The target is an EthD domain-containing protein.

Target sequence: MIKLIMCLHRRADITREAFQDYWQNSHGPFFMKNAAVMRTQKYVQSHTLSSPLNESMRQSRSMAEEFDGVAEVWFESENDLMEAMGSTEMAELGPKLIEDENNFIDHSRSCAFLVEEIEF

Starting minibinder sequence: SDDEMVELFKRMQVVQAIGALIRKRERNRGGSEEEADEAQREFLEEAKTMSIDELEEKKRELEEELAQ

The two are predicted to dock like this:
């Protein structure tokens, strides 16, 4: 089991609330409708809270700016992800998925990476 | 091999990114969803004979075109 993490910043022309609303109510359902094509095992959206605690944590350690949210997507393996990405169905879906992401995500300020979970 | 897997993944990512740019270009021209789908599929067929370098150049060209 591997996980794709996407740390997301919103487009400059929308609020965090608008970003999170679109993500939850438009992008999320679209993503889940196509979960089988992508071979997604689990999908979780973590919505950044508008909490004064965030600024306190950032300032105390001189941290970078918080993201507006974090998406977590589980896949069985890297091979499974590769097979999904190479499928005919994904060739059609992928551009539409990116197009939908462009509606609310600033990709130039966002990042994505694969992880292995270590539980304590 | 790991190198082959990385190259294939890179190619798939670039092709999908170009597809999204082609859809955006079609919509900017007043195209319907069906016309965007058709333009995307046409590109996918062309992409089968393109090298990764040609694909990356196509992506840069489209990004520049759409930035104007």
């Amino acid at each position: 089991m591997i996980k794709l993490i996407m740390c997301l910043h919103r487009r400059a022309d929308i609020t965090r609330e608008a970003f999170q609303d679109y993500w939850q109510n438009s992008h999320g359902p679209f993503f889940m409708k196509n979960a089988a094509v992508m071979r997604t095992q689990k999908y979780v959206q973590s919505h950044t809270l508008s909490s004064p605690l965030n600024e306190s944590m950032r300032q105390s350690r001189s941290m970078a700016e918080e993201f507006d949210g974090v998406a977590e997507v589980w896949f069985e393996s890297e091979n499974d992800l590769m097979e999904a990405m190479g499928s005919t169905e994904m060739a059609e879906l992928g551009p539409k998925l990116i197009e939908d992401e462009n509606n609310f995500i600033d990709h130039s300020r966002s990042c994505a990476f694969l992880v292995e979970e270590i539980e304590f | 091999s790991d190198d082959e897997m990385v190259e294939l993944f890179k190619r798939m990512q670039v092709v999908q990114a170009i597809g999204a740019l082609i859809r955006k270009r079609e919509r900017n021209r007043g195209g319907s969803e069906e016309e965007a789908d058709e333009a995307q599929r046409e590109f996918l067929e062309e992409a089968k004979t393109m090298s990764i370098d040609e694909l990356e150049e196509k992506k840069r060209e489209l990004e520049e075109e759409l930035a104007q």

Nothing here is measured: every structure and every effect on binding is a computed prediction.

## Design 1: Gly19Ala

The edit under evaluation is Gly19Ala, and the resulting binder is predicted to bind about as tightly as the parent sequence, meaning the best design so far. On binder helix 1, glycine only grazes target Pro95, whereas alanine rests against it. Elsewhere, binder Phe9, Met12 and Arg41 lose their respective interactions with target Met85, Gly86 and Glu92, possibly offsetting the gain. The edit is not kept.

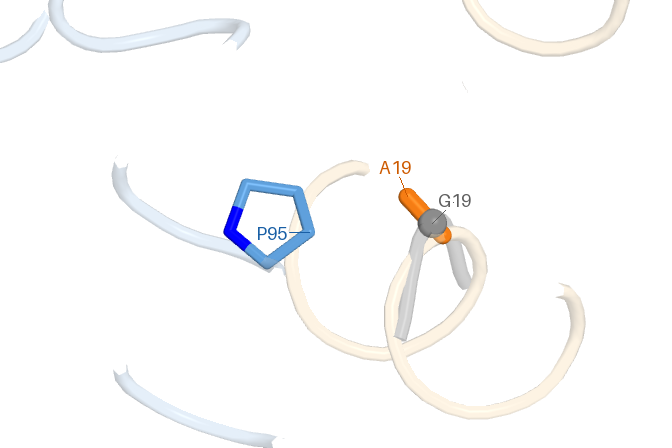
Gly19Ala beside target Pro95, with the old residue in gray, the new in orange and the target in blue. These views use one predicted model apiece and draw its polar contacts as dashes; the discussion ignores those that don't recur across predictions.

## Design 2: Leu44Ile

With Leu44Ile in place, predicted binding stays roughly level. Either isomer gives helix 2 a nonpolar contact with target Ala91. Binder Gln16 gains a hydrogen bond to the backbone of target Met85, while binder Leu8 loses contact with target Met82. Leucine is retained.

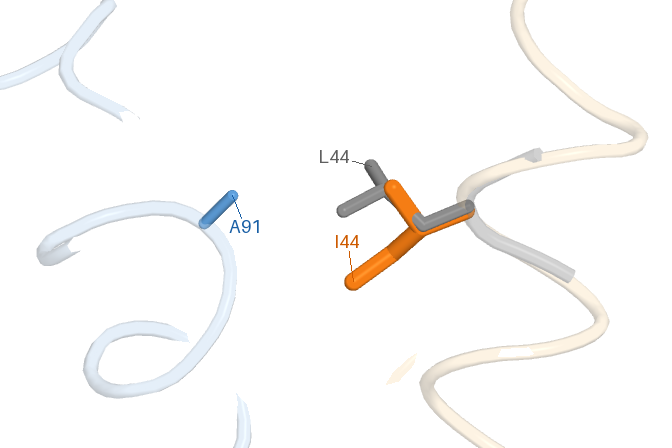
Leu44Ile beside target Ala91.

## Design 3: Ala17Phe

Under Ala17Phe, modelled binding is essentially unaffected. Alanine on helix 1 scarcely reaches target Ile98, and the larger phenylalanine lies against it. The added hydrophobic contact brings no evident benefit, so the parent sequence is unchanged.

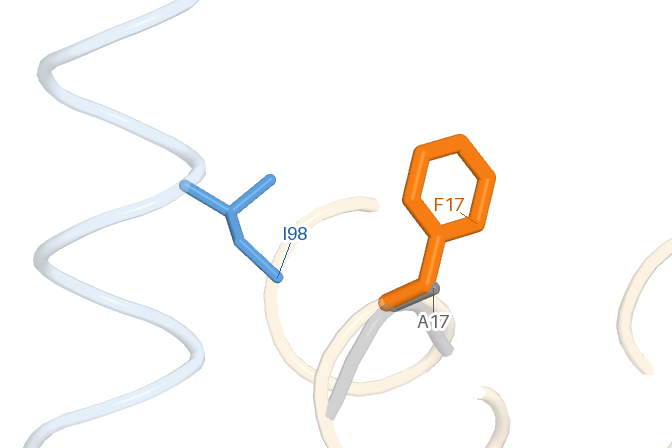
Ala17Phe near target Ile98.

## Design 4: Gln13Leu

Assessed with Gln13Leu, the binder outperforms the parent sequence in predicted binding. Glutamine on helix 1 makes only marginal contact with target Met85, while leucine settles against it. A nonpolar side chain probably suits this methionine better than an amide, which is costly to remove from water. The edit is carried forward.

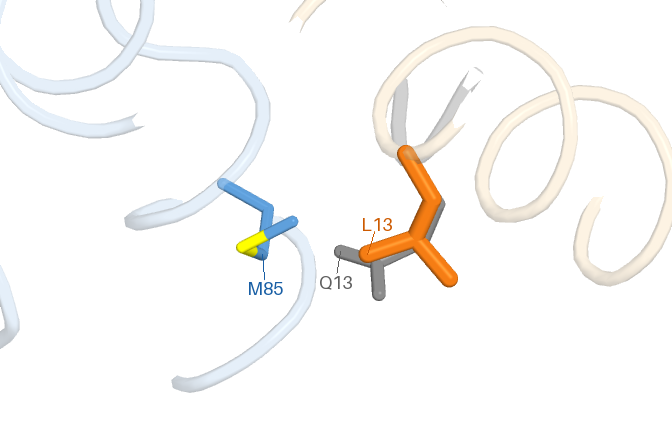
Gln13Leu beside target Met85.

## Design 5: Leu44Ile

If the binder, now carrying Leu13, is given Leu44Ile, it is expected to bind much as before. Isoleucine takes over leucine's contact with target Ala91, suggesting that the position of the side-chain branch matters little here. The edit is not adopted.

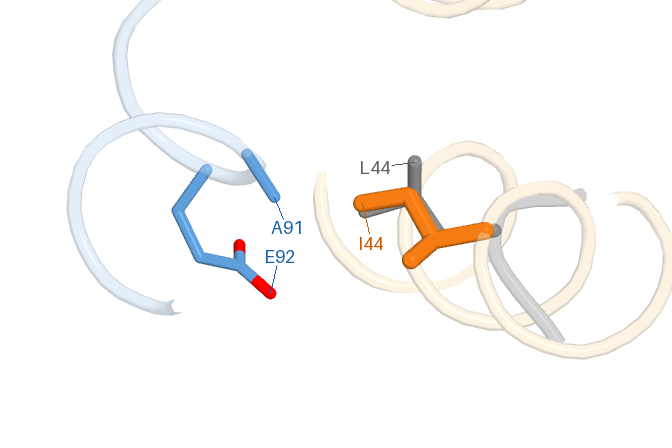
Leu44Ile with target Ala91 and Glu92.

## Design 6: Gln40Val

Compared with the parent sequence, Gln40Val gives stronger predicted binding. Glutamine on helix 2 hydrogen-bonds to the backbone of target Glu92 and leans on target Pro95. Valine cannot form that bond and only brushes the proline, so the contacts do not explain the gain. One possibility is that the hydrogen bond does not repay the cost of immobilizing and desolvating glutamine. Val40 joins Leu13 in the parent sequence.

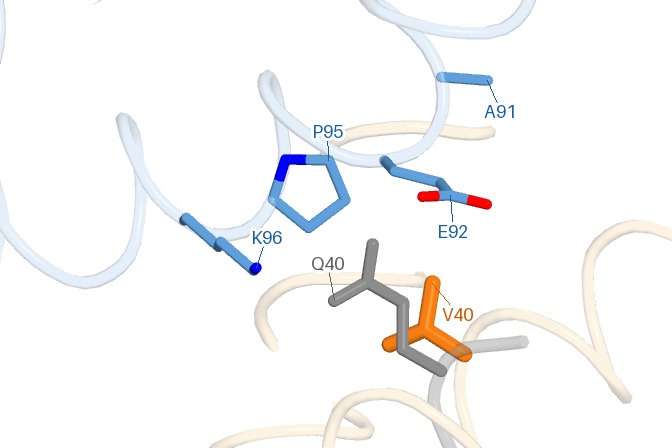
Gln40Val with target Ala91, Glu92, Pro95 and Lys96.

## Design 7: Met12Ala

The edit evaluated is Met12Ala, and the result is predicted to bind about as tightly as the parent sequence. Methionine on helix 1 spans target Met82 and Met85; alanine reaches only Met85, and binder Leu8 also parts from Met82. In possible compensation, binder Gln16 meets target Met90 and hydrogen-bonds to the Met85 backbone. Methionine stays.

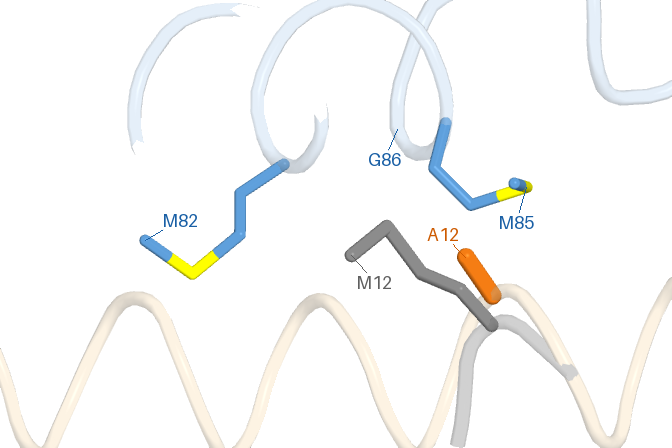
Met12Ala with target Met82, Met85 and Gly86.

## Design 8: Arg27Leu

With Arg27Leu in place, computed binding holds about steady. Arginine on helix 1 forms a salt bridge with target Glu99, which the uncharged leucine hardly reaches. Binder Arg23 also loses its close packing with Glu99 but keeps its own salt bridge, which may be sufficient. The edit is set aside.

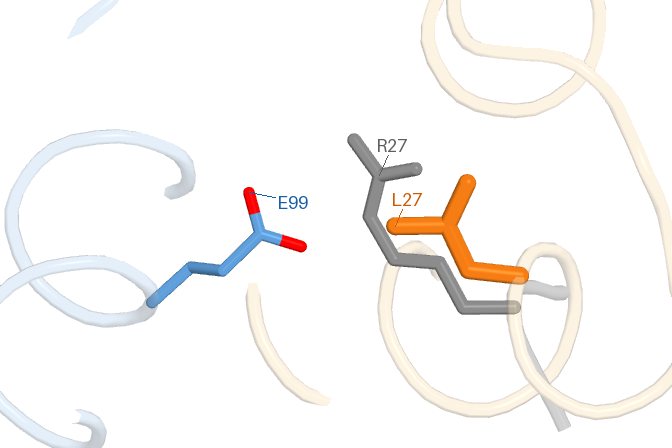
Arg27Leu near target Glu99.

## Design 9: Ala20Glu

Under Ala20Glu, predicted binding is little changed. Glutamate on helix 1 preserves alanine's contacts with target Pro95 and Ile98, reaches target Glu99 and hydrogen-bonds to target Asn102. Binder Met12 loses contact with target Met82. The cost of bringing a carboxylate toward Glu99 may cancel the gains, and alanine is retained.

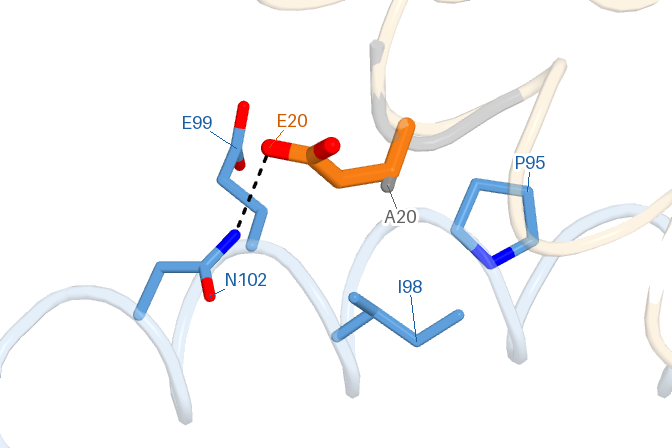
Ala20Glu with target Pro95, Ile98, Glu99 and Asn102.

## Design 10: Phe9Met

Assessed with Phe9Met, the binder underperforms the parent sequence in predicted binding. Phenylalanine on helix 1 covers a hydrophobic patch of target Leu81, Met82 and Met85, whereas methionine misses Leu81. A broad, rigid ring probably fills this surface better than a flexible chain. The edit is rejected.

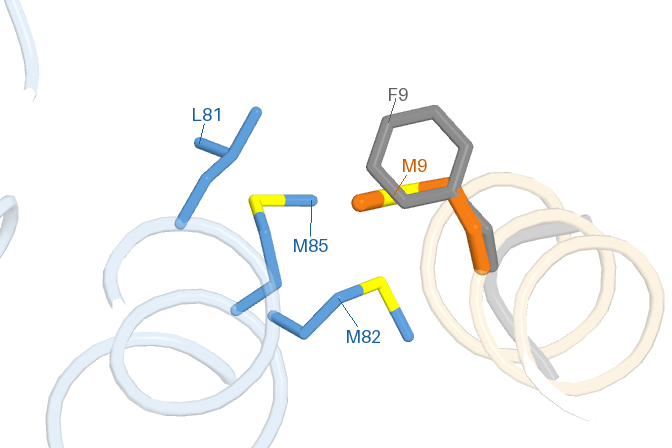
Phe9Met with target Leu81, Met82 and Met85.

## Design 11: Leu44Ile

If Leu44Ile is added alongside Leu13 and Val40, the binder is expected to bind much like the parent sequence. Both side chains again sit against target Ala91, so valine one helical turn away appears to create no preference between them. Leucine remains.

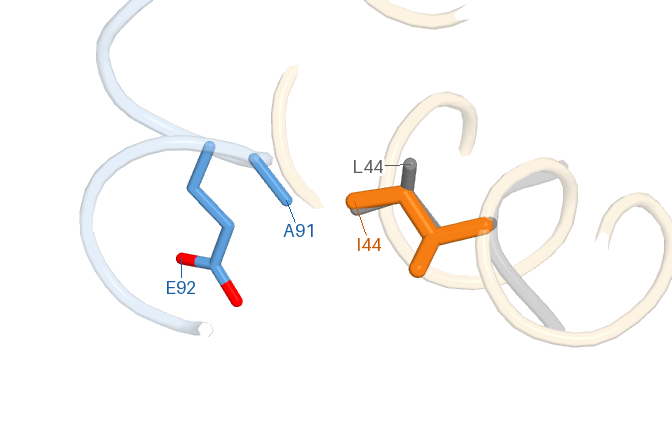
Leu44Ile near target Ala91 and Glu92.

## Design 12: Met12Ile

Against the parent sequence, Met12Ile is roughly equivalent in modelled affinity. Isoleucine keeps methionine's contact with target Met85 and trades target Met82 for Gly86. Binder Phe9 loses target Leu81 and binder Leu13 loses Met85, while binder Gln16 gains a possibly compensating hydrogen bond to the Met85 backbone. Neither of those lost contacts therefore seems indispensable. The edit is not kept.

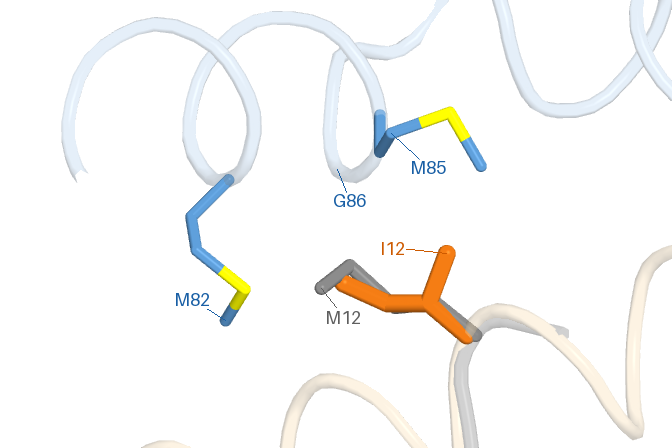
Met12Ile with target Met82, Met85 and Gly86.

## Design 13: Gly19Tyr

Here the edit is Gly19Tyr, and the resulting binder is predicted to bind far more loosely than the parent sequence. Glycine lies just within reach of target Pro95, but the tyrosine variant cannot be placed reliably on the target, so its contacts are unknown. Since alanine is tolerated in the starting sequence, there may be room for a methyl group but not an aromatic ring. Glycine is retained.

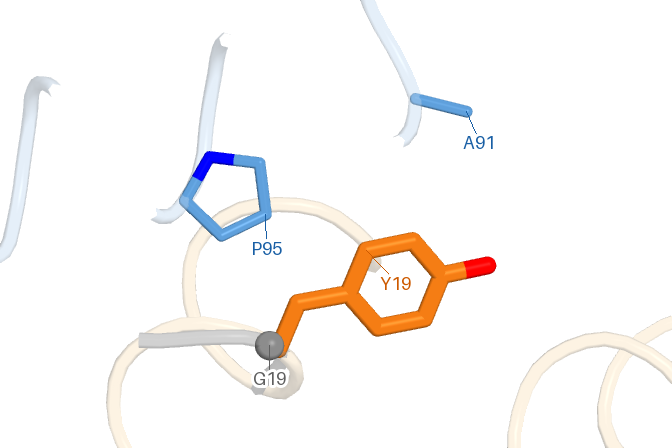
Gly19Tyr with target Ala91 and Pro95.

## Design 14: Arg41Val

With Arg41Val in place, predicted binding stays about level. The starting design's salt bridge to target Glu92 is already absent from the parent sequence, and arginine and valine alike only skim that residue from helix 2. There is apparently little to lose, and the edit is not adopted.

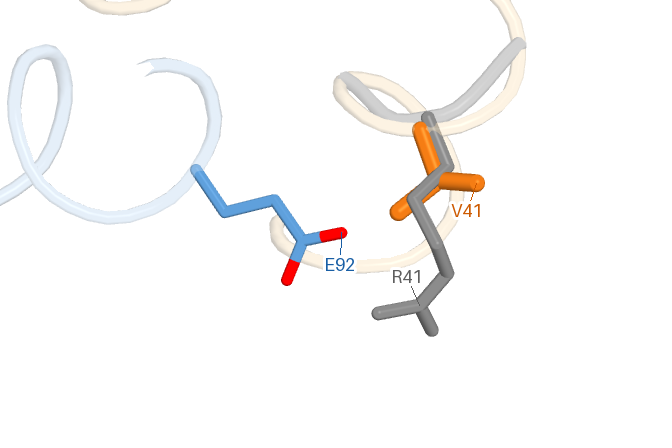
Arg41Val near target Glu92.

## Design 15: Asp37Asn

Under Asp37Asn, computed binding is largely unaffected. Aspartate on helix 2 forms a salt bridge with target Lys96, whereas neutral asparagine makes only glancing contact. The positive charges of binder Arg23 and target Lys96 also cease to be close, which may balance the loss. Aspartate stays.

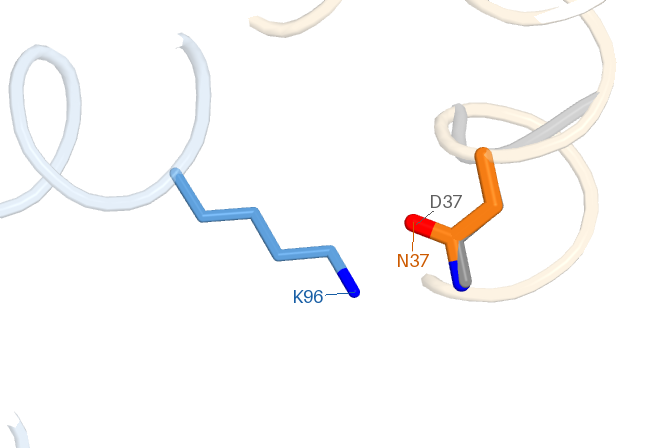
Asp37Asn beside target Lys96.

## Design 16: Leu13Tyr

Assessed with Leu13Tyr, the binder falls short of the parent sequence in predicted affinity. Both residues lie against target Met85, so contacts alone do not explain the decline. As leucine also surpasses glutamine, the site seems to prefer a moderately sized, wholly nonpolar side chain. Leucine is kept.

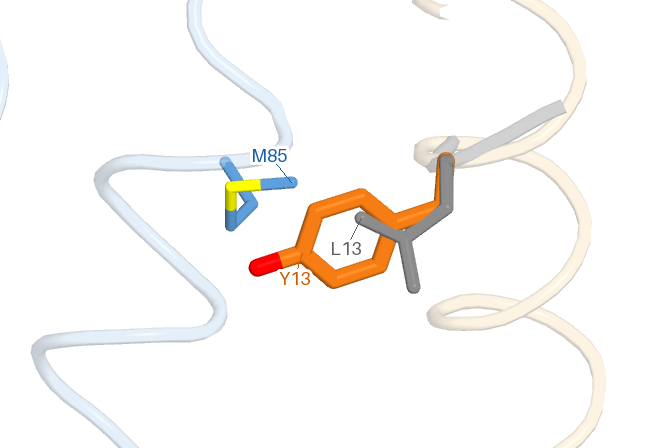
Leu13Tyr beside target Met85.

## Design 17: Arg23Gln

If the binder is given Arg23Gln, it is expected to bind the target less well. Glutamine on helix 1 keeps arginine's contacts with target Pro95 and Lys96 but loses the contact and salt bridge with target Glu99. Binder Phe9 also parts from target Leu81. These losses apparently outweigh relief of the like-charge pairings of binder Arg23 with Lys96 and binder Glu33 with Glu99. Arginine is retained.

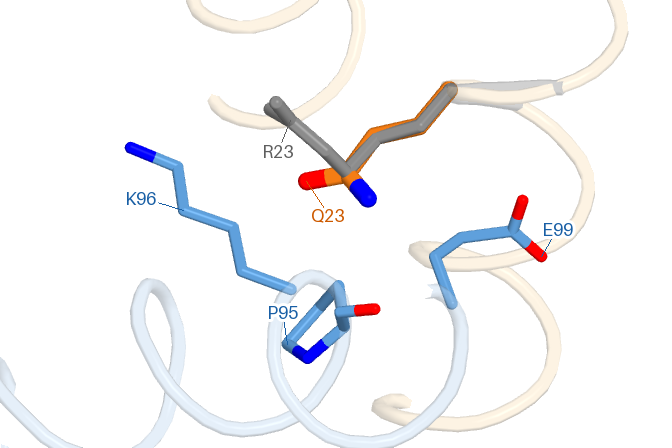
Arg23Gln with target Pro95, Lys96 and Glu99.

## Design 18: Gln16Phe

Relative to the parent sequence, Gln16Phe is about equivalent in predicted binding. Glutamine on helix 1 lies over target Gly94 and Pro95, and phenylalanine extends this footprint to target Met85 and Met90. Aromatic rings generally pair well with methionine, and the contacts leave the lack of benefit unexplained. The edit is not kept.

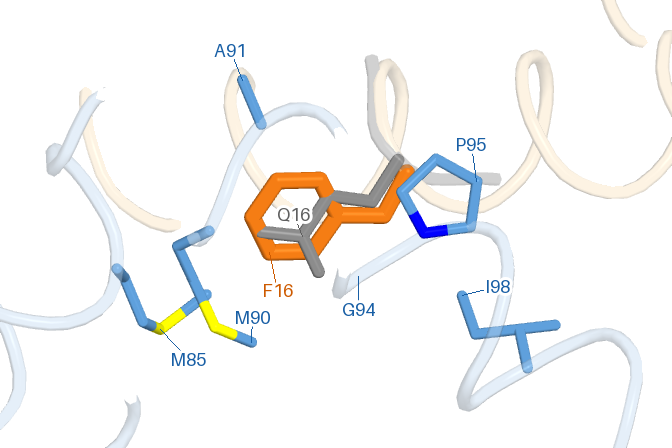
Gln16Phe with target Met85, Met90, Ala91, Gly94, Pro95 and Ile98.

## Design 19: Phe9Ile

The edit examined is Phe9Ile, and the result is predicted to be a much looser binder than the parent sequence. Isoleucine keeps the contacts with target Met82 and Met85 but not Leu81, and binder Leu8 and Met12 both lose Met82. This shorter, β-branched side chain may disturb the patch more widely than methionine does, consistent with its larger penalty. Phenylalanine is retained.

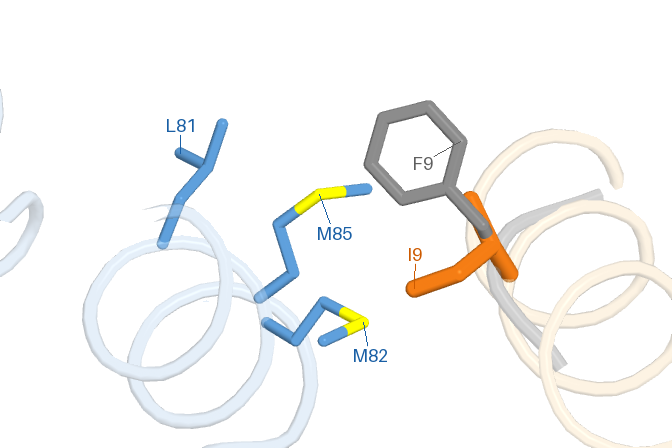
Phe9Ile with target Leu81, Met82 and Met85.

## Final design and target preferences

The best design is Gln13Leu+Gln40Val, which has a confidently modelled interface and is predicted to bind far better than the starting sequence.

Final sequence: SDDEMVELFKRMLVVQAIGALIRKRERNRGGSEEEADEAVREFLEEAKTMSIDELEEKKRELEEELAQ

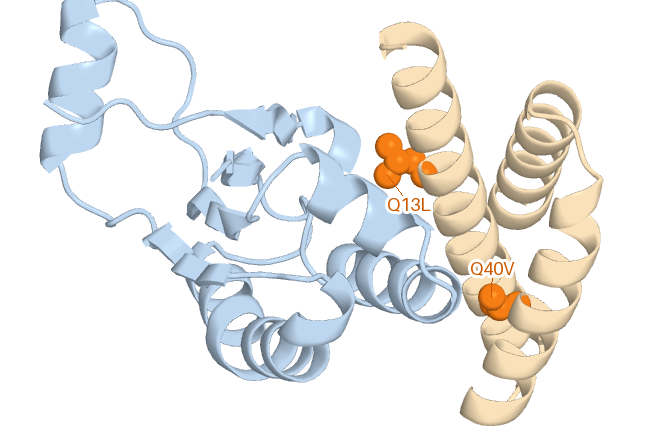
The final complex, with the target in pale blue, the binder in pale orange and the Gln13Leu+Gln40Val side chains as orange spheres.

The predictions favor a binder whose first helix covers target Leu81, Met82 and Met85 with well-fitted hydrophobic side chains: an aromatic ring at position 9 and leucine at 13. Binder Met5, Leu8 and Met12 also meet this patch, although position 12 tolerates alanine or isoleucine. Around target Pro95, the predictions favor a small residue at binder position 19, valine over glutamine at 40, and arginine at 23, probably for its salt bridge to target Glu99. The salt bridges from binder Arg27 and Asp37 appear individually dispensable, and extra contact from positions 16, 17 or 20 brings no clear predicted gain.

On these predictions, the binder substitutions to avoid are methionine and especially isoleucine at 9, glutamine or tyrosine at 13, a residue as bulky as tyrosine at 19, and neutral glutamine at 23.